A site built mostly from loops and short helices asks a binder to meet several kinds of chemistry at once: exposed backbone that can form hydrogen bonds, charged side chains, and nonpolar patches. Here the site belongs to a gamma-glutamylcyclotransferase family protein from Salinisphaera shabanensis, and the binder is an antibody Fv. All structures and binding outcomes come from computation, not measurement.

Target sequence: MHQVFVYGTLRPGGRNHHFMATATHLGAYTTPAAFTLLDTGPYPAALDEGKTALVGDVFTVDDDTFAALDRLEDYPVHYTRRKLATDYGDAWVYLWIAAQDPTWPVIDHGDWCRHMREHSDNS

Starting design: VH: QVQLKQSGAELMKPGASVKISCKATGYNFILNPVEWVKQRPGHGLEWIGEIAPGVGQTNYNEKFKGKATLTADTSSNTAYMQLSSLTSEDSAVYYCARFVVFPGGRPGHIAIDFWGQGTSVTVSS VL: DIQLTQSPASLSASVGETVTITCRASGNIGGWLAWYQQKQGKSPQLLVYNANNLLDGVPSRFSGSGSGTQYSLKINSLQPEDFGNYYCQHDYGNRVTFGGGTKLELK

Predicted complex (target, then binder):
Amino acid sequence: MHQVFVYGTLRPGGRNHHFMATATHLGAYTTPAAFTLLDTGPYPAALDEGKTALVGDVFTVDDDTFAALDRLEDYPVHYTRRKLATDYGDAWVYLWIAAQDPTWPVIDHGDWCRHMREHSDNS
Amino acid sequence: QVQLKQSGAELMKPGASVKISCKATGYNFILNPVEWVKQRPGHGLEWIGEIAPGVGQTNYNEKFKGKATLTADTSSNTAYMQLSSLTSEDSAVYYCARFVVFPGGRPGHIAIDFWGQGTSVTVSS
Amino acid sequence: DIQLTQSPASLSASVGETVTITCRASGNIGGWLAWYQQKQGKSPQLLVYNANNLLDGVPSRFSGSGSGTQYSLKINSLQPEDFGNYYCQHDYGNRVTFGGGTKLELK
């Protein structure tokens, strides 16, 4: 079993939440203000630097689900992962390490799901 | 072997409702979304929406909100689409299909790899 | 919303010819594009995913290419079984979009 912190499309209501079908939702969590959250269009990319707190959720997943998440994130090519302390214990977080597009907007409030709701009517 | 078997053709009156079934075999139904697609002659393929059976989450094309309702029964590995308030515009072939993640490439690398045989719905005027 | 415009809408060609079908997106889709073949009376079948990855079992005479807003499906040395309809498809966040289709007919 692994704990994962998700801040993007894997969150409840997100496009890829189906990957979490056998996972246990531990709860919502907001990280320290230590990241940058970028809008790549179809999904967010968090950088392991900056001043933004990431809004997300913590799940417990089995080995099969964890392997599926690595494939979804194209680990270790586009995303890397590391342990992050949370209120639920240490959890893995996926962090962008591939080339960045300078046109990607910054999501200053750190909440991908809110960002998608606010921008779906204007796209 | 992966299969998506849909219920048979339907002849319906305007104003009625119809429910189409899509039974999945040969893969883990709870882990893979089921997509629904409409095809009218001369109009190509049009995405209706999807359901993630394991979590019960639905996602609809805005055009079909209020028209289509997607459900799933994980005990029988069957997805359903109900169409309400039928009109002649609803006469089409309807497909269920499966999204999967493919190895290698970009994050979120998914596509539809298997399609049901289609269900013809004809709404008489 | 991303719109996908396929061209041409229809195309006549002979066995042995090489053809190219195009799909233009109204915005950058980052290579998240699939191609499907649909023969008359049959369900669509996946040919290409992620713009340029050929599905196992699809003949190597098919190839996909493109980036950004412009994508193509090329069929080298057409065979009799290649005639039918072709659709591009994009999955972008919470929306799936298909192109309008291209009908490939025997000349």
């Amino acid at each position: 079993m692994h704990q994962v912190f998700v801040y993007g499309t894997l969150r409840p209501g997100g496009r890829n939440h189906h990957f979490m079908a056998t996972a246990t939702h531990l709860g919502a969590y907001t990280t320290p203000a230590a990241f940058t959250l970028l809008d790549t269009g179809p999904y967010p990319a968090a950088l392991d630097e900056g001043k933004t707190a990431l809004v997300g959720d913590v799940f417990t997943v089995d080995d099969d689900t964890f392997a599926a998440l690595d494939r979804l994130e194209d680990y270790p090519v586009h995303y890397t992962r590391r342990k992050l302390a949370t209120d639920y214990g240490d959890a893995w977080v996926y962090l962008w390490i591939a080339a960045q597009d300078p046109t990607w907007p910054v999501i200053d409030h750190g909440d991908w799901c809110r960002h998608m709701r606010e921008h779906s009517d204007n796209s | 072997q992966v299969q998506l078997k849909q219920s048979g053709a339907e002849l319906m009156k305007p104003g009625a409702s119809v429910k189409i079934s899509c039974k999945a075999t040969g893969y883990n139904f709870i882990l893979n979304p089921v997509e629904w697609v409409k095809q009218r002659p001369g109009h190509g393929l049009e995405w209706i929406g999807e359901i993630a059976p394991g979590v019960g989450q639905t996602n609809y094309n805005e055009k079909f909100k209020g028209k289509a309702t997607l459900t799933a029964d994980t005990s029988s590995n069957t997805a359903y689409m109900q169409l309400s308030s039928l009109t002649s515009e609803d006469s089409a072939v309807y497909y269920c299909a499966r999204f999967v993640v493919f190895p290698g490439g970009r994050p979120g690398h998914i596509a539809i790899d298997f399609w049901g045989q289609g269900t013809s719905v004809t709404v008489s005027s | 919303d991303i719109q996908l415009t396929q061209s041409p809408a229809s195309l006549s060609a002979s066995v042995g010819e090489t053809v190219t079908i195009t799909c233009r997106a109204s915005g950058n889709i980052g290579g998240w594009l699939a191609w499907y073949q649909q023969k008359q009376g049959k369900s669509p079948q996946l040919l290409v995913y992620n713009a340029n990855n050929l599905l196992d079992g699809v003949p190597s005479r098919f190839s996909g290419s493109g980036s950004g807003t412009q994508y193509s499906l090329k069929i080298n040395s057409l065979q009799p079984e290649d005639f039918g309809n072709y659709y591009c498809q994009h999955d972008y966040g919470n929306r799936v979009t298909f192109g309008g289709g291209t009908k490939l007919e025997l000349k």

Residues are numbered sequentially along each chain, not by an antibody convention. Each trial is compared with the parent sequence, the best design up to that point.

## Trial 1

Q: Does heavy-chain L31F give a worse predicted binder than the parent sequence?

A: No, it is predicted to bind better. In CDR-H1, leucine only grazes target His18, Ala21 and Thr22. Phenylalanine rests against Ala21 and Thr22, and its backbone hydrogen-bonds to His18. Heavy-chain Ile30 also gains contact with target Ala21, and heavy-chain Phe99 with target Arg15 and His18. The broad ring probably covers this patch more fully and helps seat the loop. The edit is carried forward.

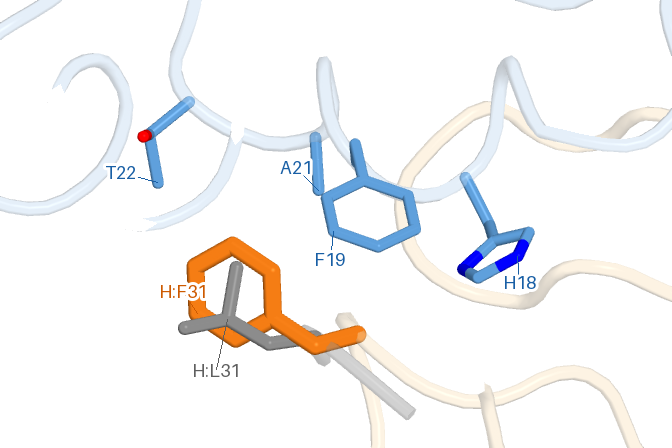
Heavy-chain L31F is shown with the old side chain in gray, the new one in orange, and target His18, Phe19, Ala21 and Thr22 in blue. These views use one predicted model apiece and draw its polar contacts as dashes; the text follows the consensus of the predictions, so the two can differ.

## Trial 2

Q: Before heavy-chain N28S+R106P goes on an order sheet, is it expected to hurt binding?

A: No, it is expected to help. Position 28 in CDR-H1 has no stable target contact before or after. In CDR-H3, Arg106 merely brushes target His78, whereas proline lies against target Tyr43, Asp74, His78, Tyr79 and Trp96, with a backbone hydrogen bond to Tyr43. Heavy-chain Pro107 gives up target His78 and Tyr79, while heavy-chain Phe31 gains target Phe19. Proline may stiffen the loop in a useful shape, though this trial cannot separate the edits. Both are carried forward.

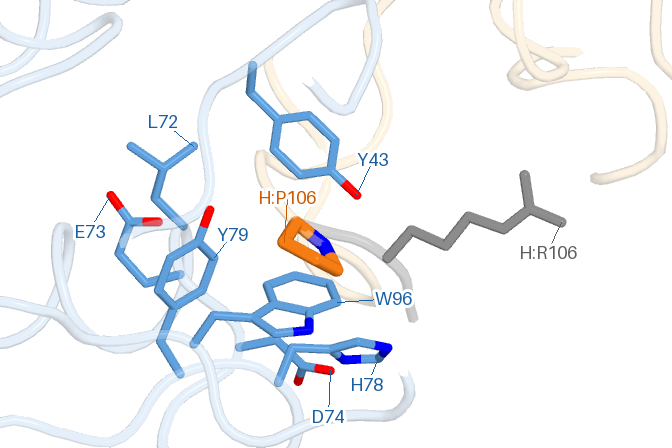
Heavy-chain R106P is shown with target residues including Tyr43, Asp74, His78, Tyr79 and Trp96.

## Trial 3

Q: Is predicted binding impaired by heavy-chain P103M?

A: No, it is predicted to stay about the same. This CDR-H3 proline lightly touches target Arg71, and the longer methionine reaches target Phe19, Arg71 and Leu72. The added packing may be offset by the loss of proline's rigidity. The parent sequence is unchanged.

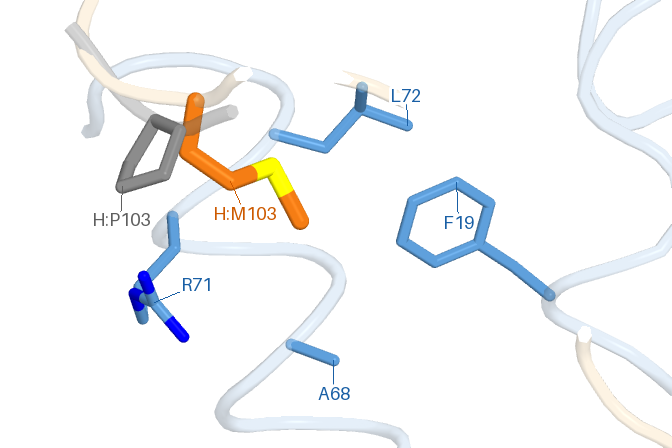
Heavy-chain P103M is shown with target Phe19, Ala68, Arg71 and Leu72.

## Trial 4

Q: Does heavy-chain P33M+F99I compromise modelled binding?

A: Yes, modelled binding is weaker. In CDR-H1, methionine keeps proline's contact with target His18 and adds target Arg15. In CDR-H3, Phe99 lies against both, but isoleucine only skims Arg15. Contact with target Tyr79 also passes from heavy-chain Pro106 to Pro107. Either the lost ring or a looser CDR-H1 could be responsible, and neither edit is kept.

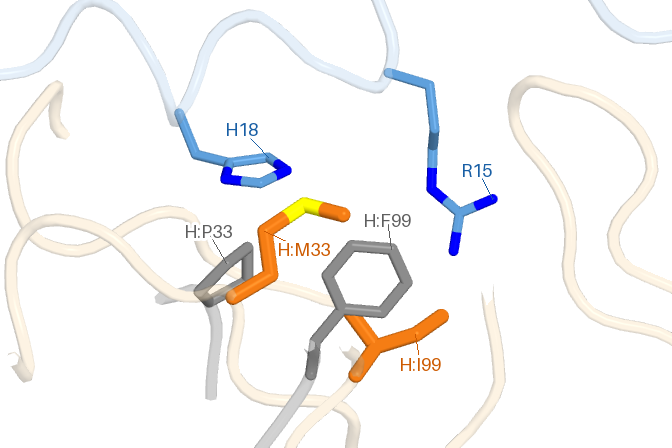
Heavy-chain P33M+F99I is shown with target Arg15 and His18.

## Trial 5

Q: Would skipping heavy-chain G54T+Q57N mean missing a better predicted binder?

A: No, predicted binding declines sharply. In the parent's CDR-H2, Gly54 just reaches target Ala21, while Gln57 hydrogen-bonds to the backbone of target Gly13 and Gly14 and sits against target Gly13 and His17. The variant cannot be placed reliably, so its contacts are unknown. Asparagine may be too short for those bonds, or threonine may strain a turn suited to glycine. Both edits are discarded.

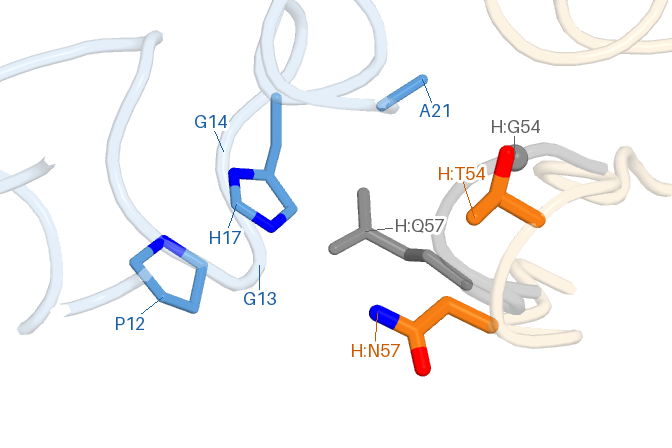
Heavy-chain G54T+Q57N is laid onto the earlier design's pose beside target Pro12, Gly13, Gly14, His17 and Ala21.

## Trial 6

Q: Is the design a worse predicted binder than its parent after heavy-chain Q57R?

A: Yes, it is predicted to bind far worse. The glutamine that bonds to target Gly13 and Gly14 now changes alone, and again no dependable binding arrangement emerges. Arginine can donate hydrogen bonds, but it is longer and brings positive charge near target Arg15. A neutral amide of the right reach seems to suit this backbone much better. Heavy-chain Gln57 stays.

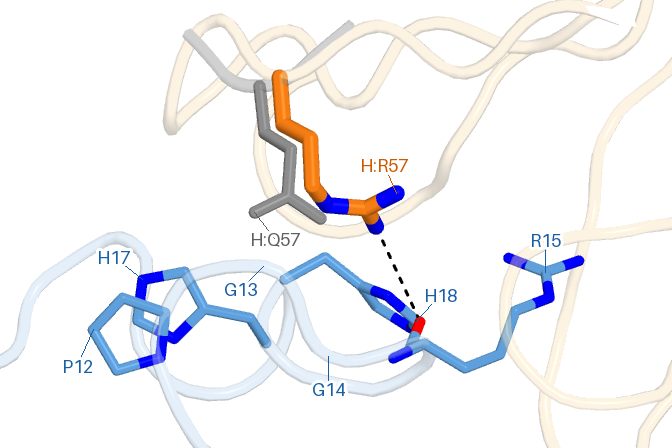
Heavy-chain Q57R is shown with target Pro12, Gly13, Gly14, Arg15, His17 and His18.

## Trial 7

Q: Is heavy-chain A52V + light-chain Y92H expected to hurt binding?

A: Yes, predicted binding suffers greatly. In the parent, Ala52 in CDR-H2 makes slight contact with target His18. Tyr92 in CDR-L3 covers target Gly41 and Pro42 and hydrogen-bonds to the Gly41 backbone. The variant's placement is too uncertain to read contacts from. Valine might crowd its surroundings, or histidine might cover the target loop less well. Neither edit is kept.

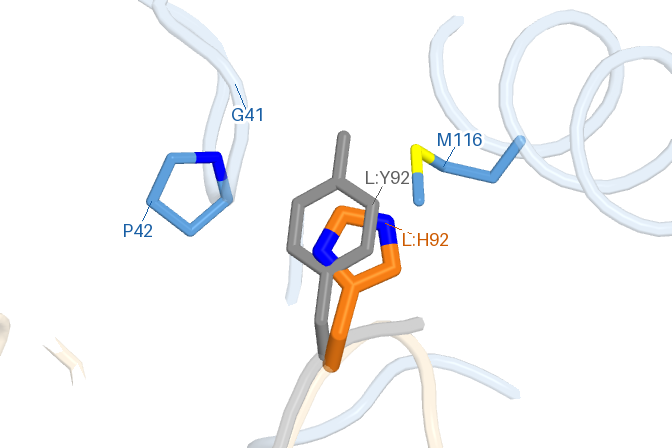
Light-chain Y92H is laid onto the earlier design's pose beside target Gly41, Pro42 and Met116.

## Trial 8

Q: Is computed binding impaired by light-chain G93D?

A: Not at all; computed binding is enhanced. In the parent, this CDR-L3 glycine grazes target Met116, and aspartate has no consistent target contact, so direct contacts do not explain the gain. Nearby, however, the backbone of light-chain Asp91 gains a hydrogen bond to target Arg15. The edit may adjust the loop's shape or add favorable charge near that arginine. It is carried forward.

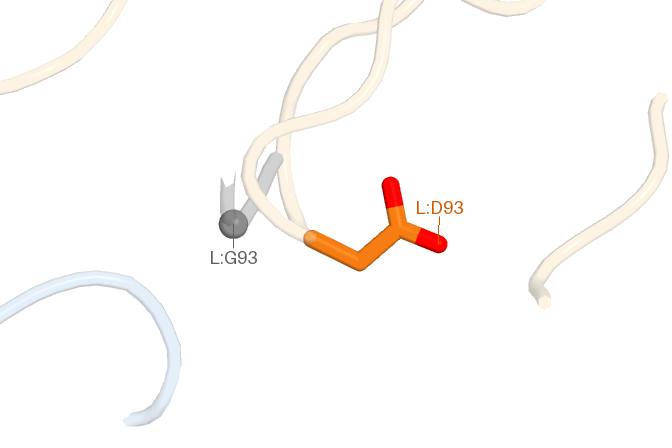
Light-chain G93D is shown with the old binder laid onto the new pose and no target residue close enough to draw.

## Trial 9

Q: Does heavy-chain F99V compromise predicted binding?

A: No, predicted binding is about the same. In the current parent, this CDR-H3 phenylalanine no longer touches the target steadily, and neither does valine, which may be why the smaller residue is tolerated. Light-chain Asn94 loses contact with target Arg15 at no evident cost. The parent sequence stands.

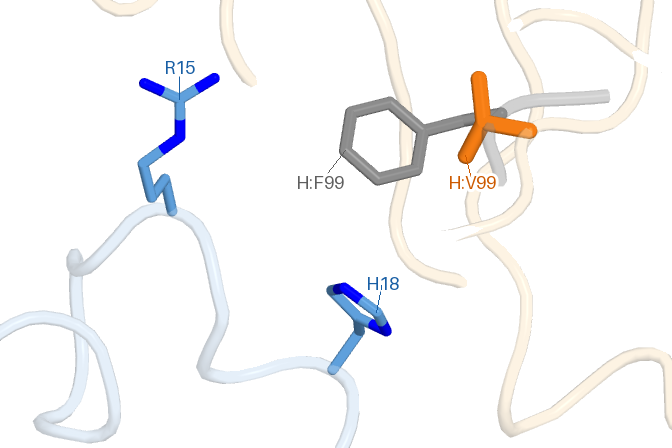
Heavy-chain F99V is shown with target Arg15 and His18.

## Trial 10

Q: Would leaving out heavy-chain F31E + light-chain W32L mean missing a better predicted binder?

A: No, predicted binding declines. Heavy-chain Phe31 lies against target Phe19, Ala21 and Thr22, with a backbone hydrogen bond to target His18. Glutamate loses that bond and only brushes the patch. In CDR-L1, Trp32 spans target Pro42 and Tyr43, whereas leucine reaches only Pro42. Both edits remove aromatic surface, so either could account for the decline. Neither is kept.

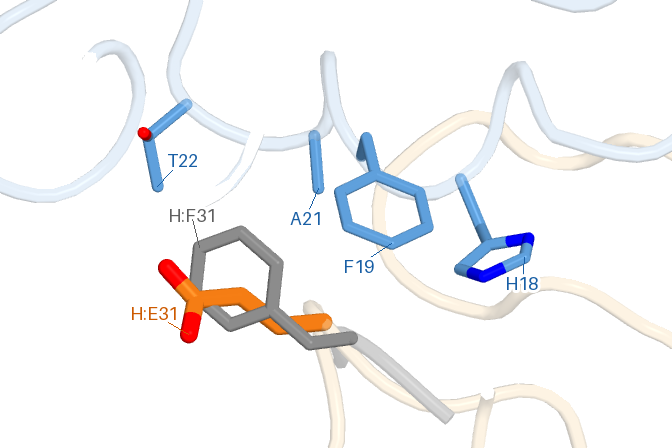
Heavy-chain F31E is shown with target His18, Phe19, Ala21 and Thr22.

## Trial 11

Q: Does heavy-chain P106R + light-chain N94M give a worse predicted binder than the parent sequence?

A: Yes, it is predicted to bind worse. Heavy-chain Pro106 now rests only against target His78, as does arginine. In CDR-L3, asparagine and methionine both lie against target Arg15. The contacts therefore leave the result unexplained. A loss of loop rigidity would agree with trial 2, but position 106 again changes alongside another. The parent sequence is retained.

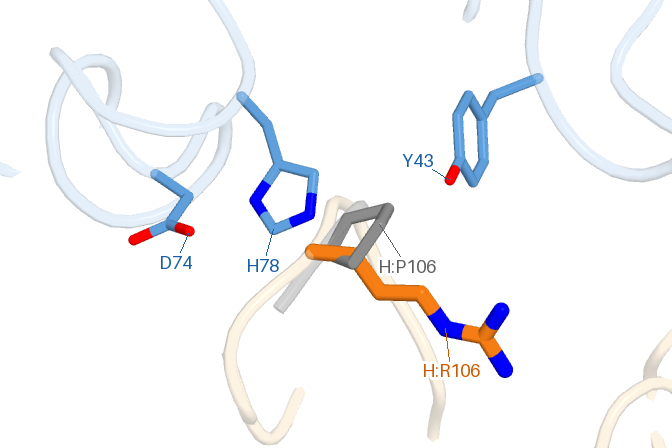
Heavy-chain P106R is shown with target Tyr43, Asp74 and His78.

## Trial 12

Q: Before light-chain Y92Q is ordered, is it expected to hurt binding?

A: Yes, binding is expected to suffer badly. Tyrosine covers target Gly41 and Pro42, while glutamine keeps only Pro42. Light-chain Asp91 loses its backbone hydrogen bond to target Arg15, and new bonds from light-chain Asn94 to the backbone of target Gly13 and Arg15 do not compensate. Aromatic rings fit well against glycine and proline, so tyrosine's broad face probably helps anchor CDR-L3. The edit is discarded.

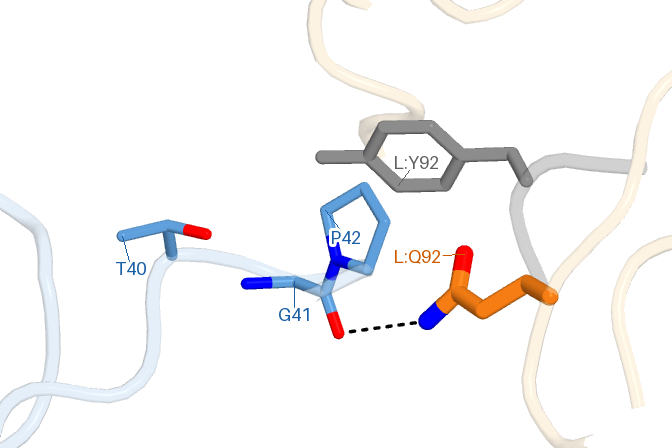
Light-chain Y92Q is shown with target Thr40, Gly41 and Pro42.

## Trial 13

Q: Is modelled binding impaired by light-chain N94D?

A: No, modelled binding is essentially unchanged. Aspartate keeps asparagine's packing against target Arg15 and adds a salt bridge. That arginine already pairs with light-chain Asp91, so another acid may barely repay the cost of shedding water. The edit is not carried forward.

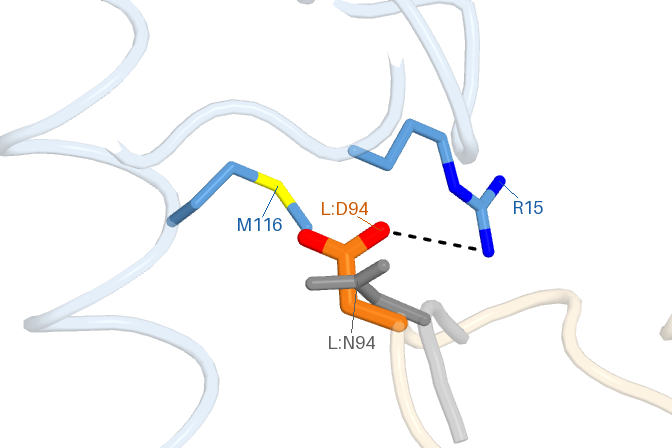
Light-chain N94D is shown with target Arg15 and Met116.

## Trial 14

Q: Does heavy-chain F31W compromise computed binding?

A: Yes, computed binding is weaker. Tryptophan retains the backbone hydrogen bond to target His18 but leaves target Phe19, Ala21 and Thr22 for Thr65. Light-chain Asn94 also loses contact with target Arg15. The larger ring system apparently cannot settle where phenylalanine does, so being aromatic seems insufficient. The parent sequence stands.

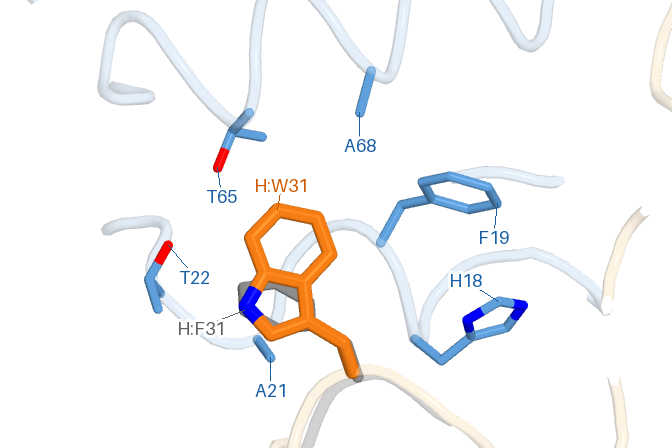
Heavy-chain F31W is shown with target His18, Phe19, Ala21, Thr22, Thr65 and Ala68.

## Trial 15

Q: Would skipping heavy-chain F31I mean missing a better predicted binder?

A: No, predicted binding falls. Isoleucine keeps the backbone bond to target His18 but loses the packing against target Phe19, Ala21 and Thr22. Heavy-chain Pro106 and Pro107 also lose target His78 and Leu72, respectively. Together with leucine, glutamate and tryptophan, this suggests that the patch prefers a flat, nonpolar ring of moderate size. Heavy-chain Phe31 stays.

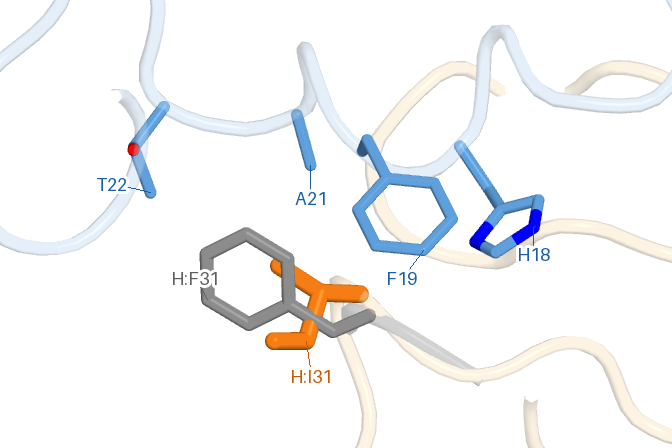
Heavy-chain F31I is shown with target His18, Phe19, Ala21 and Thr22.

## Trial 16

Q: Is the design a worse predicted binder than its parent after heavy-chain G105A+G108D?

A: No, it is predicted to bind about the same. In CDR-H3, Gly105 skims target Leu72, Asp74 and His78, and alanine skims only Asp74 and His78. Heavy-chain Asp108 sits against target Leu72, which glycine hardly reaches. An acid probably gains little from a nonpolar neighbor, though the edits could also offset each other. Neither is kept.

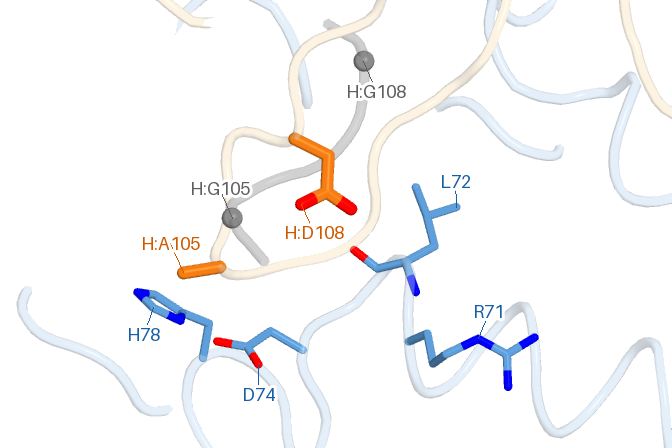
Heavy-chain G105A+G108D is shown with the old binder laid onto the new pose, beside target Arg71, Leu72, Asp74 and His78.

## What this target wants

The best design comes from trial 8 and carries heavy-chain N28S+L31F+R106P and light-chain G93D. It is predicted to bind far better than the starting design, and its interface is modelled with confidence.

Final design: VH: QVQLKQSGAELMKPGASVKISCKATGYSFIFNPVEWVKQRPGHGLEWIGEIAPGVGQTNYNEKFKGKATLTADTSSNTAYMQLSSLTSEDSAVYYCARFVVFPGGPPGHIAIDFWGQGTSVTVSS VL: DIQLTQSPASLSASVGETVTITCRASGNIGGWLAWYQQKQGKSPQLLVYNANNLLDGVPSRFSGSGSGTQYSLKINSLQPEDFGNYYCQHDYDNRVTFGGGTKLELK

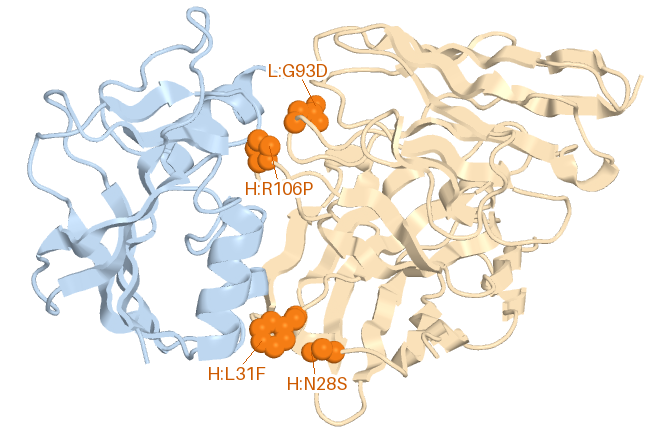
The whole final complex is shown with the target in pale blue, the binder in pale orange, and side chains that differ from the start as orange spheres.

The predictions most clearly favor three residues tested by single edits. Heavy-chain Phe31 supplies a suitably sized ring for target Phe19, Ala21 and Thr22. Heavy-chain Gln57 offers a neutral amide to the backbone of target Gly13 and Gly14. Light-chain Tyr92 lays an aromatic face over target Gly41 and Pro42. Aspartate is also favored over glycine at light-chain position 93, apparently through an indirect effect.

Other features of the modelled interface are not tested alone. Heavy-chain Pro106 and Pro107 present compact, rigid surfaces to target His78, Tyr43 and Leu72, and the small heavy-chain Pro33 and Ala52 sit against target His18. Light-chain Trp32 spans target Pro42 and Tyr43, while light-chain Asp91 provides an acid for target Arg15.

The predictions argue against aliphatic or oversized residues at heavy-chain position 31, arginine at heavy-chain position 57, and giving up the tyrosine at light-chain position 92. Extra packing or another salt bridge does not by itself improve predicted binding. The favored designs match each side chain's size and shape to the patch it meets.